The target is a bacterial L-serine dehydratase.

Target sequence: MKKSTLFDIISPIMIGPSSSHTAGAVRLGLLARNIYKNSPRKVSFKLYNSYAHTGKGHGTEKGLLAGVLGLSVEDRRIKDIFESDLAKQIEYSFEYADNFKRHPNAVDMVFEGDNNMFIAGDSVGAGEIAIRQINDFKVKLTGKYNTVLIVYKDMPGMISQVSSVLQYYNINIASLNCDRNAKGKEASMIISVDGHLTSEIVEVIEEIPEVYFVSYIEKLEN

Starting minibinder sequence: MTEIEQIIFDLNLLVPVTRAKLKQAIRKAEANGERPEDVQEVQELAIKLADLERRLAENEIKKALQ

Folding the sequences together gives this model.
């Protein structure tokens, strides 16, 4: 994604969201789409702070919806997305709030469909993004790495078993983060990798005893 | 790591690998219109998995007795 130029920022005639806001919004929607995977019936967006104040019809709302619908940052259909046949495929809504504990360009996305999912993220500038939360799990997904989320029983040896499967398939780990939801019950791992996990590798991880759920989240193109 | 612990570690890797391969072979047989129980690959993976699971259980008992 290209950065906003200085002229986009300082022009007194061009009042409105910068291209950074639109690009970030599309990328947030695209990554949320990769996290959810299925086709949702409904996506509810709650925009915070600066995102909330860019208002109806600006590029942020169009970008978020376009990304969830699978459009790339430069797709010409984004400008008219609300009138498109694509947008008719799902129900969607936008709410707006201020919360000084949230990033200036923050959004909550509630996906409803075969399963329900909460995804929260920020547009952090120059088209860069960070997903901060998936359901009850705190994360940091930038879209730069293929990533696997693993939910499992909080017990000894789980990190070792997952990492040994990755080593067995010669997959290099770029980062690994663990978080405990409840001691002795449920935990999660977020592992960013170099390369790609095939469906075979994901299935092997799913077969590890006491692994409850595995989600492979593809990185964004570009 | 003791020898028993290394054996258990290796088996804990091989069991999920083999179970995933078995499930994949079953789906492949079904996609080909075959009964999975008649497919040689499925039969061989099922036997291998049972052996690995037995060896894992036996070594877990040996470790607990040390």
């Amino acid at each position: 994604m290209k950065k906003s130029t200085l002229f986009d920022i300082i022009s007194p005639i061009m009042i409105g969201p910068s291209s950074s806001h639109t690009a970030g919004a599309v990328r947030l929607g695209l990554l949320a789409r990769n996290i959810y995977k299925n086709s949702p019936r409904k996506v509810s967006f709650k925009l915070y702070n600066s995102y909330a104040h860019t208002g109806k019809g600006h590029g942020t709302e169009k970008g978020l919806l376009a990304g969830v619908l699978g459009l790339s940052v430069e797709d010409r259909r984004i400008k008219d997305i609300f009138e498109s046949d694509l947008a008719k495929q799902i129900e969607y809504s936008f709410e707006y709030a201020d919360n000084f504990k949230r990033h200036p360009n923050a959004v909550d996305m509630v996906f409803e469909g075969d399963n329900n999912m909460f995804i929260a993220g920020d547009s952090v500038g120059a088209g860069e993004i960070a997903i901060r939360q998936i359901n009850d799990f705190k994360v940091k997904l930038t879209g730069k790495y293929n990533t696997v989320l693993i939910v499992y029983k909080d017990m000894p040896g789980m990190i070792s078993q997952v990492s040994s499967v990755l080593q067995y398939y010669n997959i290099n780990i770029a980062s690994l983060n663990c978080d405990r939801n409840a001691k002795g019950k449920e935990a999660s791992m977020i592992i960013s990798v170099d390369g790609h996990l095939t469906s075979e590798i994901v299935e092997v991880i799913e077969e590890i005893p006491e692994v409850y759920f595995v989600s492979y989240i593809e990185k964004l193109e570009n | 790591m003791t020898e028993i612990e290394q054996i258990i570690f290796d088996l804990n890797l091989l069991v999920p690998v083999t179970r995933a391969k078995l499930k994949q072979a079953i789906r492949k047989a079904e996609a080909n219109g075959e009964r999975p129980e008649d497919v040689q690959e499925v039969q061989e993976l099922a036997i291998k998995l049972a052996d690995l699971e037995r060896r894992l259980a036996e070594n877990e008992i040996k470790k607990a007795l040390q």

Nothing was measured in the lab, and every structure and effect described here came from computational prediction.

## Round 1: Arg19His

The swap Arg19His, in the binder's first helix, was predicted to be damaging. In the starting design, Arg19 lay against the target's Glu207 and formed a salt bridge with it. With histidine there, the binder could not be placed reliably on the target, so there were no new contacts to compare.

Histidine is shorter than arginine and mostly uncharged at neutral pH. It probably lacked both the reach and the charge to pair well with the glutamate. The starting design remained the best design so far.

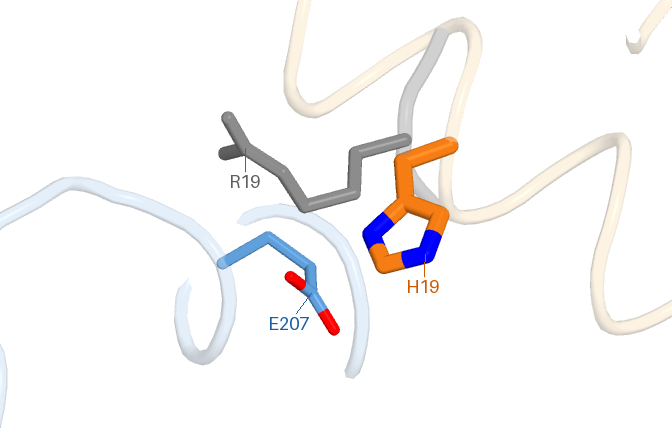
Arg19His beside the target's Glu207, with the old side chain in gray, the new one in orange and target residues in blue. Each close-up shows one of several predicted models, with close polar atoms joined by dashes; some don't hold up in repeat predictions, and the text doesn't count them.

## Round 2: Ala20Val

Predictions showed Ala20Val, the next position along the helix, to be highly advantageous. Ala20 had rested on the target's Glu203 and Val204. Valine kept those contacts and extended them to Glu200 and Glu207. Elsewhere, the binder's Lys21 gained a salt bridge to the target's Glu200, while its Pro16 lost contact with the target's Ile208 and its Lys23 stopped lying against Glu207.

The likely explanation was a better fit. The target's Val204 and the carbon stems of the surrounding glutamates offer a nonpolar surface, which a branched valine can cover more fully than alanine's lone methyl group. Val20 was carried forward in the new best design so far.

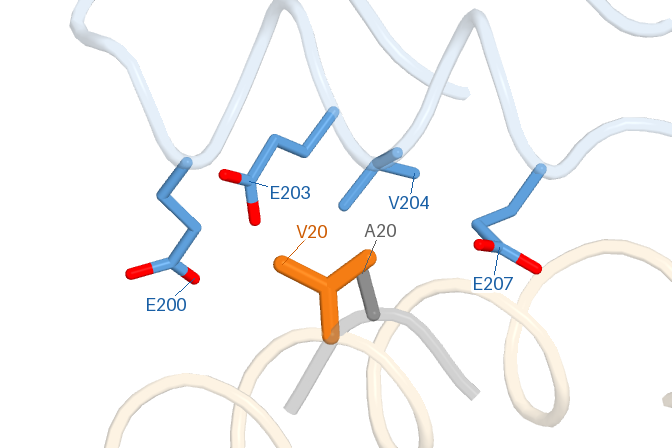
Ala20Val among the target's Glu200, Glu203, Val204 and Glu207.

## Round 3: Phe9Tyr and Leu13Met

Made together, Phe9Tyr and Leu13Met were predicted to be damaging. In the best design so far, Phe9 spread across the target's Ser160, Gln161 and Ser164, whereas Tyr9 retained only Ser164. One helical turn along, Met13 met the same target residues as Leu13 had: Ser164, Val165 and Tyr168.

The visible loss was at position 9, where tyrosine's hydroxyl may have shifted the ring. However, methionine is more flexible than leucine and could have fitted less snugly against the same partners. The blame could not be assigned to either swap, and both were dropped.

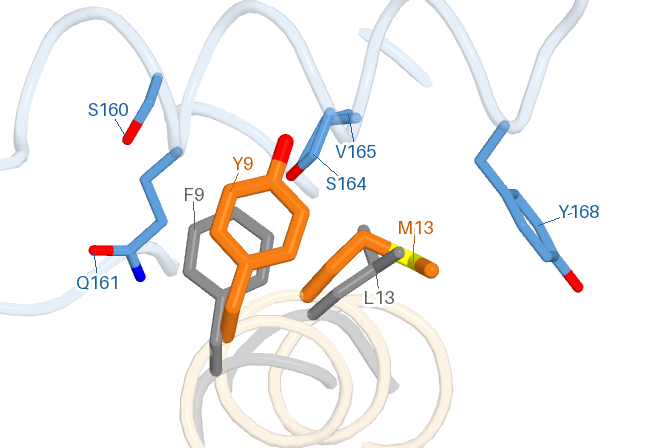
Phe9Tyr and Leu13Met with the target's Ser160, Gln161, Ser164, Val165 and Tyr168.

## Round 4: Lys21Trp

Lys21Trp was predicted to be tolerated, leaving the design about level with the best design so far. The salt bridge from Lys21 to the target's Glu200 gave way to a hydrogen bond from Trp21 to the same residue. The binder's Gln24 also gained a hydrogen bond to Glu200, while Val20 lost its contact there.

Either the new bonds offset the losses or the salt bridge had contributed little. Acceptance of such a bulky ring suggested that position 21 had room to spare. With nothing gained, Lys21 stayed.

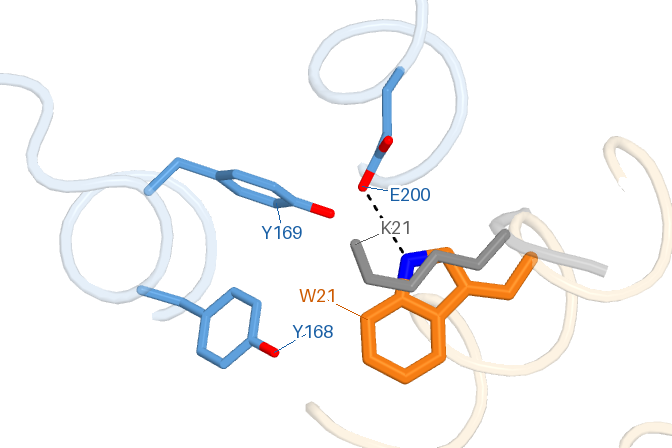
Lys21Trp near the target's Tyr168, Tyr169 and Glu200.

## Round 5: Val20Asn

For Val20Asn, the predicted effect was severely damaging. Val20 had nestled among the target's Glu200, Glu203, Val204 and Glu207, and the asparagine variant gave no trustworthy binding arrangement.

Asparagine is close to valine in size, which pointed to polarity as the problem. An amide pressed against the target's Val204 would have to shed water, probably without finding enough hydrogen bonds in return. Valine was retained.

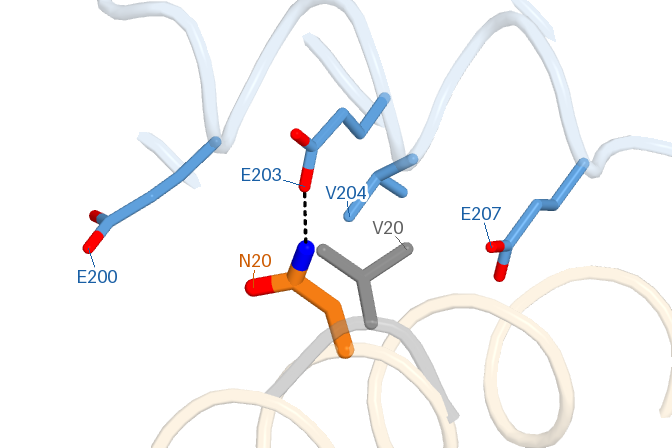
Val20Asn with the target's Glu200, Glu203, Val204 and Glu207.

## Round 6: Leu14Ile and Gln24Phe

The pairing of Leu14Ile with Gln24Phe was predicted to be advantageous. Position 14 only grazed the target's Tyr168, both before and after. Gln24 had leaned on the target's Glu200, and Phe24 covered Glu203 as well. The binder's Phe9 also gained a hydrogen bond involving the backbone with the target's Gln161. Against these gains, Val20 lost contact with the target's Glu207 and Lys21 lost its salt bridge to Glu200.

A phenyl ring can lie across the carbon stems of glutamates while leaving their charged tips in water. That made Phe24 a plausible source of the gain, although neither swap was tested alone. Both became part of the best design so far.

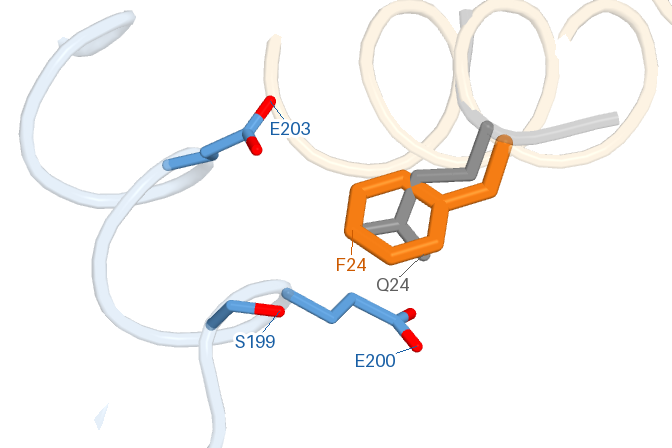
Gln24Phe next to the target's Ser199, Glu200 and Glu203.

## Round 7: Pro16Phe

Pro16Phe was predicted to be strongly damaging. Pro16 had rested on the target's Glu207, and the larger Phe16 also reached Val204 and Ile208. Further along the binder, Val20 regained the target's Glu207, and Lys21 came back against Glu200 with a salt bridge. Toward the start of the helix, however, Phe9 lost its contacts with the target's Ser160 and Gln161, including the hydrogen bond.

The ring may have acted as a wedge, adding local contacts while prying Phe9 away. Removing proline could also have altered a bend in the helix that suited the target. Pro16 was kept.

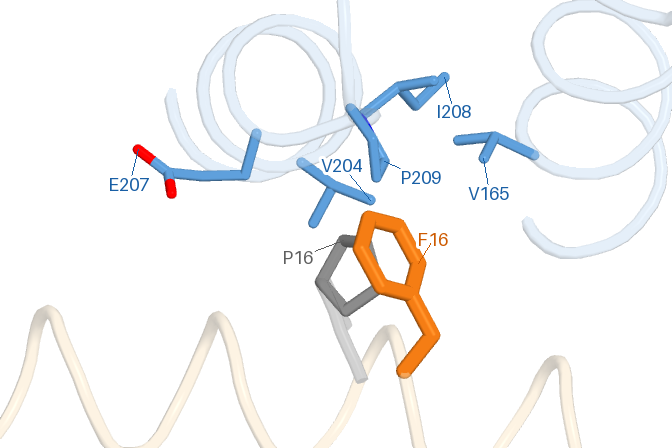
Pro16Phe with the target's Val165, Val204, Glu207, Ile208 and Pro209.

## Round 8: Pro16Glu

Pro16Glu came out as heavily damaging in the predictions. Where proline had sat against the target's Glu207, glutamate left the binder without a dependable placement.

A negative charge beside Glu207, and near the nonpolar Val204 and Ile208, would be expected to fit poorly. Charge could not explain the phenylalanine result, though, so the shared cause was more likely the loss of proline's compact shape or its effect on the backbone. The swap was discarded.

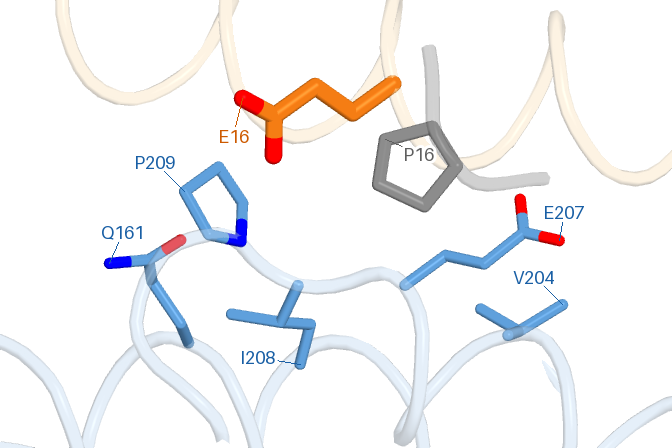
Pro16Glu with the target's Gln161, Val204, Glu207, Ile208 and Pro209.

## Round 9: Val20Asn

Val20Asn, this time in the design carrying Ile14 and Phe24, was predicted to be very damaging. Valine here contacted the target's Glu200, Glu203 and Val204, and asparagine once more yielded no reliable model of the complex.

The swaps from round 6 therefore did not make up for a polar residue at position 20, which supported the idea that this spot needed a nonpolar side chain. The best design so far was unchanged.

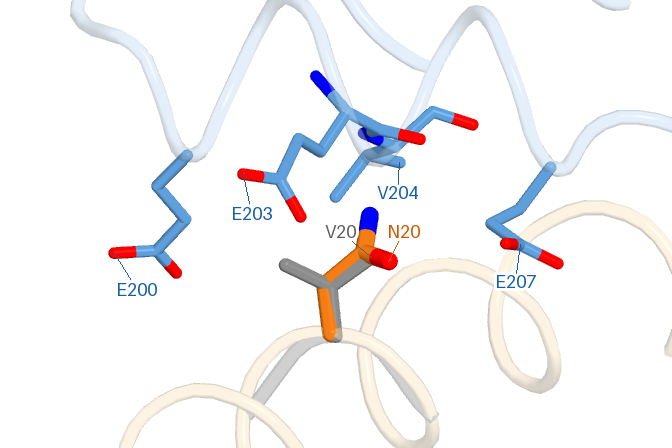
Val20Asn laid onto the earlier design's pose, with the target's Glu200, Glu203, Val204 and Glu207.

## Round 10: Asn12Tyr and Leu13Val

Combining Asn12Tyr with Leu13Val had a damaging predicted effect. Asn12 had fitted against the target's Gln161 and Pro209, whereas Tyr12 made only a backbone-mediated hydrogen bond with Gln161. Val13 still touched the target's Ser164 and Val165 but fell short of Tyr168. The binder's Phe9 lost Gln161 altogether, while Val17 picked up the target's Tyr169 and Lys21 bridged to Glu200.

The bulky tyrosine may have disturbed the fit around Gln161, and the shorter valine may have left a gap beside Tyr168. Their effects could not be separated, and neither was carried forward.

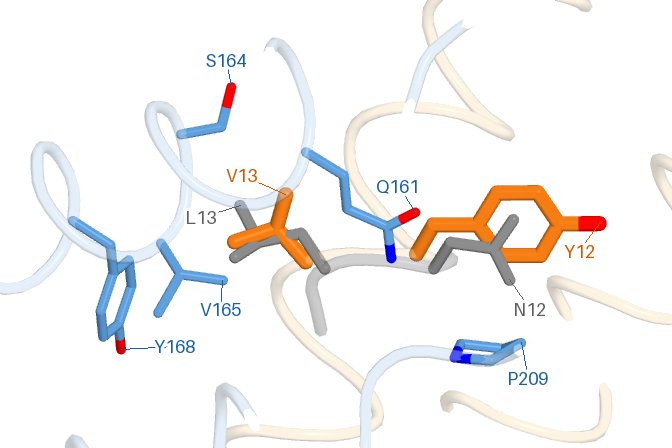
Asn12Tyr and Leu13Val with the target's Gln161, Ser164, Val165, Tyr168 and Pro209.

## Round 11: Lys23Arg

The swap Lys23Arg was predicted to be advantageous. Lys23 had formed a salt bridge with the target's Glu207, and Arg23 paired with Glu203 as well as Glu207. The binder's Arg19 also settled back against Glu207.

Both side chains are positive, so the gain probably came from geometry. Arginine's broad guanidinium group can donate hydrogen bonds in several directions, which suits glutamates a turn apart on a target helix. Arg23 joined the best design so far.

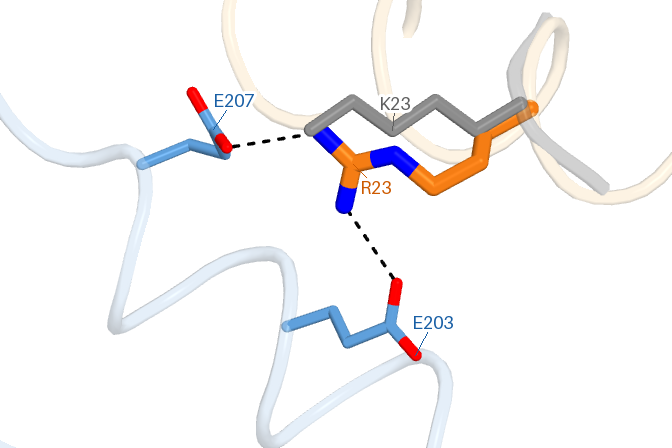
Lys23Arg with the target's Glu203 and Glu207.

## Round 12: Phe9Lys and Arg27His

Together, Phe9Lys and Arg27His were predicted to be highly damaging. Phe9 had covered the target's Ser160, Gln161 and Ser164 and hydrogen-bonded to Gln161, but Lys9 merely brushed the serines. Arg27 had formed a salt bridge with the target's Glu203, while His27 made no consistent contact. The binder's Asn12 also lost the target's Gln161 and Pro209, and Arg19 no longer lay closely against Glu207.

Both ends of the contact strip appeared to loosen, one lacking a flat ring and the other a long positive side chain. How much each swap cost was unresolved, and both were set aside.

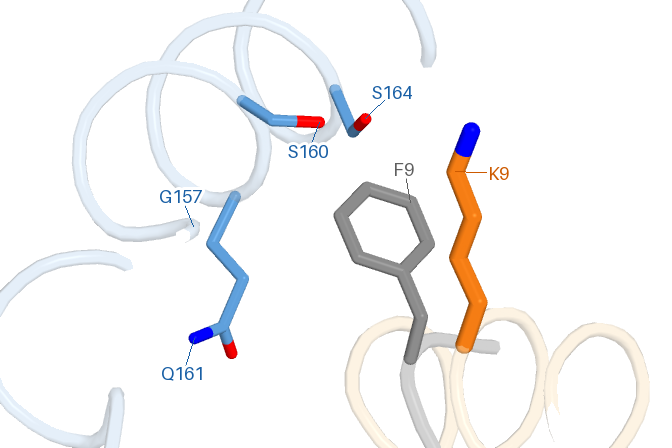
Phe9Lys near the target's Gly157, Ser160, Gln161 and Ser164.

## Round 13: Phe9Met and Arg23Leu

Predictions marked Phe9Met with Arg23Leu as severely damaging. Before the swaps, Phe9 sat on the target's Ser160, Gln161 and Ser164, and Arg23 bridged to Glu203 and Glu207. Afterward, the position of the binder was too uncertain for any contacts to be read.

Methionine is nonpolar but lacks a rigid, flat face, and leucine cannot form salt bridges. Either loss might have been responsible. The best design so far kept Phe9 and Arg23.

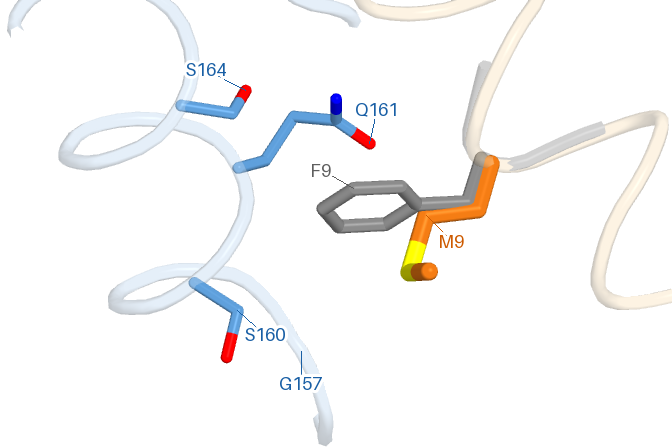
Phe9Met laid onto the earlier design's pose, with the target's Gly157, Ser160, Gln161 and Ser164.

## Round 14: Pro16Lys and Arg23Met

Pro16Lys and Arg23Met, introduced at once, were predicted to be strongly damaging. Lys16 kept proline's contact with the target's Glu207 and added Ile208, but formed no salt bridge. Met23 rested on the target's Glu203, without arginine's charge pairing to Glu203 and Glu207. The binder's Lys21 regained its bridge to the target's Glu200, but Phe9 lost its hydrogen bond to Gln161, and Asn12 lost Gln161 and Pro209.

As in round 7, a larger residue at position 16 coincided with losses around the target's Gln161, hinting at a similar shift of the helix. The missing charge at position 23 could have mattered as much. Neither swap was kept.

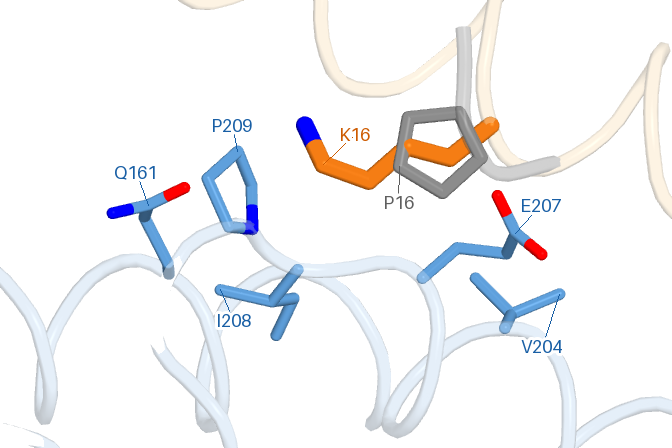
Pro16Lys with the target's Gln161, Val204, Glu207, Ile208 and Pro209.

## Round 15: Leu13Ala

On its own, Leu13Ala was predicted to be damaging. Leu13 had filled the space against the target's Ser164, Val165 and Tyr168. Ala13 only skimmed Gln161, Ser164 and Val165, and did not reach Tyr168.

Alanine favors helices, so lost nonpolar contact was a likelier cause than a weakened fold. This fitted round 10, where valine also missed Tyr168. Leucine stayed.

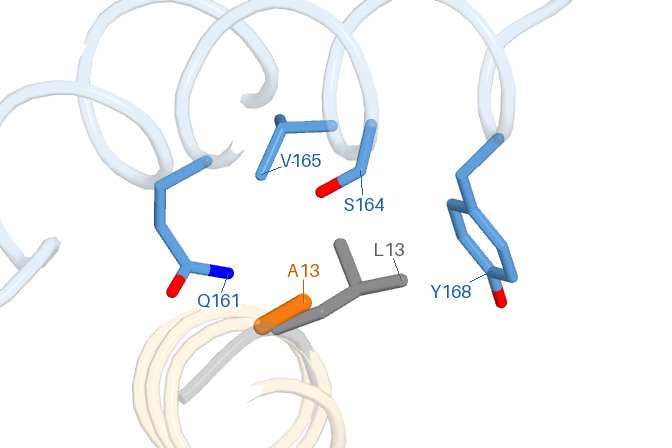
Leu13Ala with the target's Gln161, Ser164, Val165 and Tyr168.

## Round 16: Val20Gly

The predicted effect of Val20Gly was extremely damaging. Valine had contacted the target's Glu200, Glu203 and Val204, and without that side chain no credible complex emerged.

Glycine would leave the space over Val204 empty and make the helix more flexible. Taken with the alanine and asparagine results, this suggested that position 20 needed both bulk and nonpolar character. Val20 was retained.

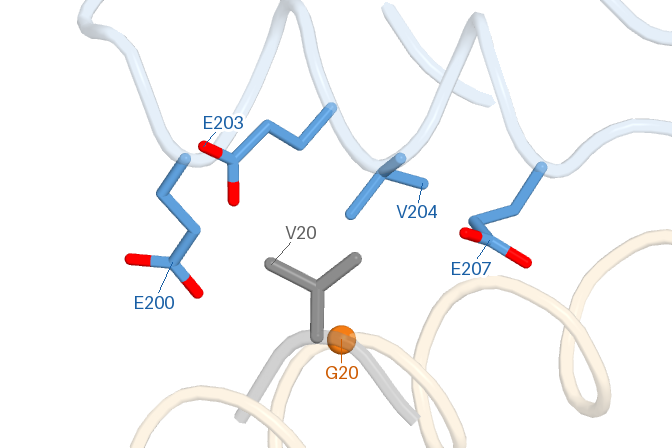
Val20Gly with the target's Glu200, Glu203, Val204 and Glu207.

## The final design and what the target favors

The best design overall was the one from round 11, carrying Leu14Ile, Ala20Val, Lys23Arg and Gln24Phe. It was predicted to be far better than the starting design, with a confidently modelled interface formed by its first helix.

Final minibinder sequence: MTEIEQIIFDLNLIVPVTRVKLRFAIRKAEANGERPEDVQEVQELAIKLADLERRLAENEIKKALQ

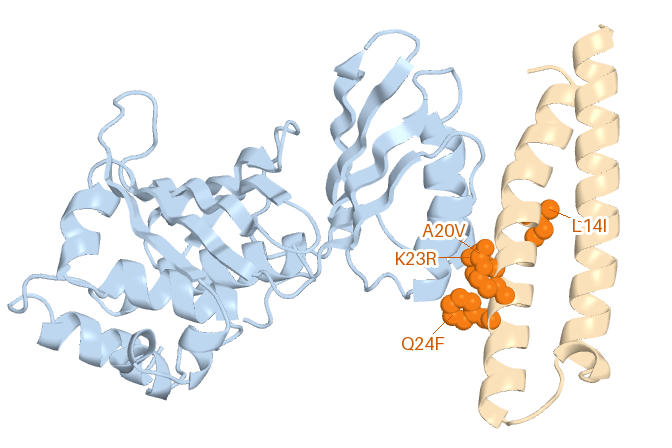
The whole final complex, with the target in pale blue, the binder in pale orange and side chains that differ from the start as orange spheres.

The predictions favored a nonpolar strip along one binder helix. The clearest preferences were for a small, branched valine at position 20, over the target's Val204, and proline at position 16, beside Glu207. Leu13 was long enough to span the target's Val165 and Tyr168, the latter also contacted by the binder's Ile14 and Val17. Phe9 and Asn12 held the region around the target's Gln161, though their replacements were only tried alongside other swaps.

Facing the target's acidic Glu203 and Glu207, the predictions favored long, positive side chains: Arg19, Arg23 and, on evidence from a paired swap, Arg27. Phe24 suited the surface over Glu200 and Glu203, with its credit shared with Ile14. Position 21 accepted either lysine or tryptophan.

The changes to avoid, by these predictions, were a polar or missing side chain at position 20, a bulky or charged one at 16, a shorter one at 13, and the loss of either the phenylalanine at 9 or the positive charges facing the glutamates. Extra local contacts were not enough when they came with a loss of fit elsewhere along the helix.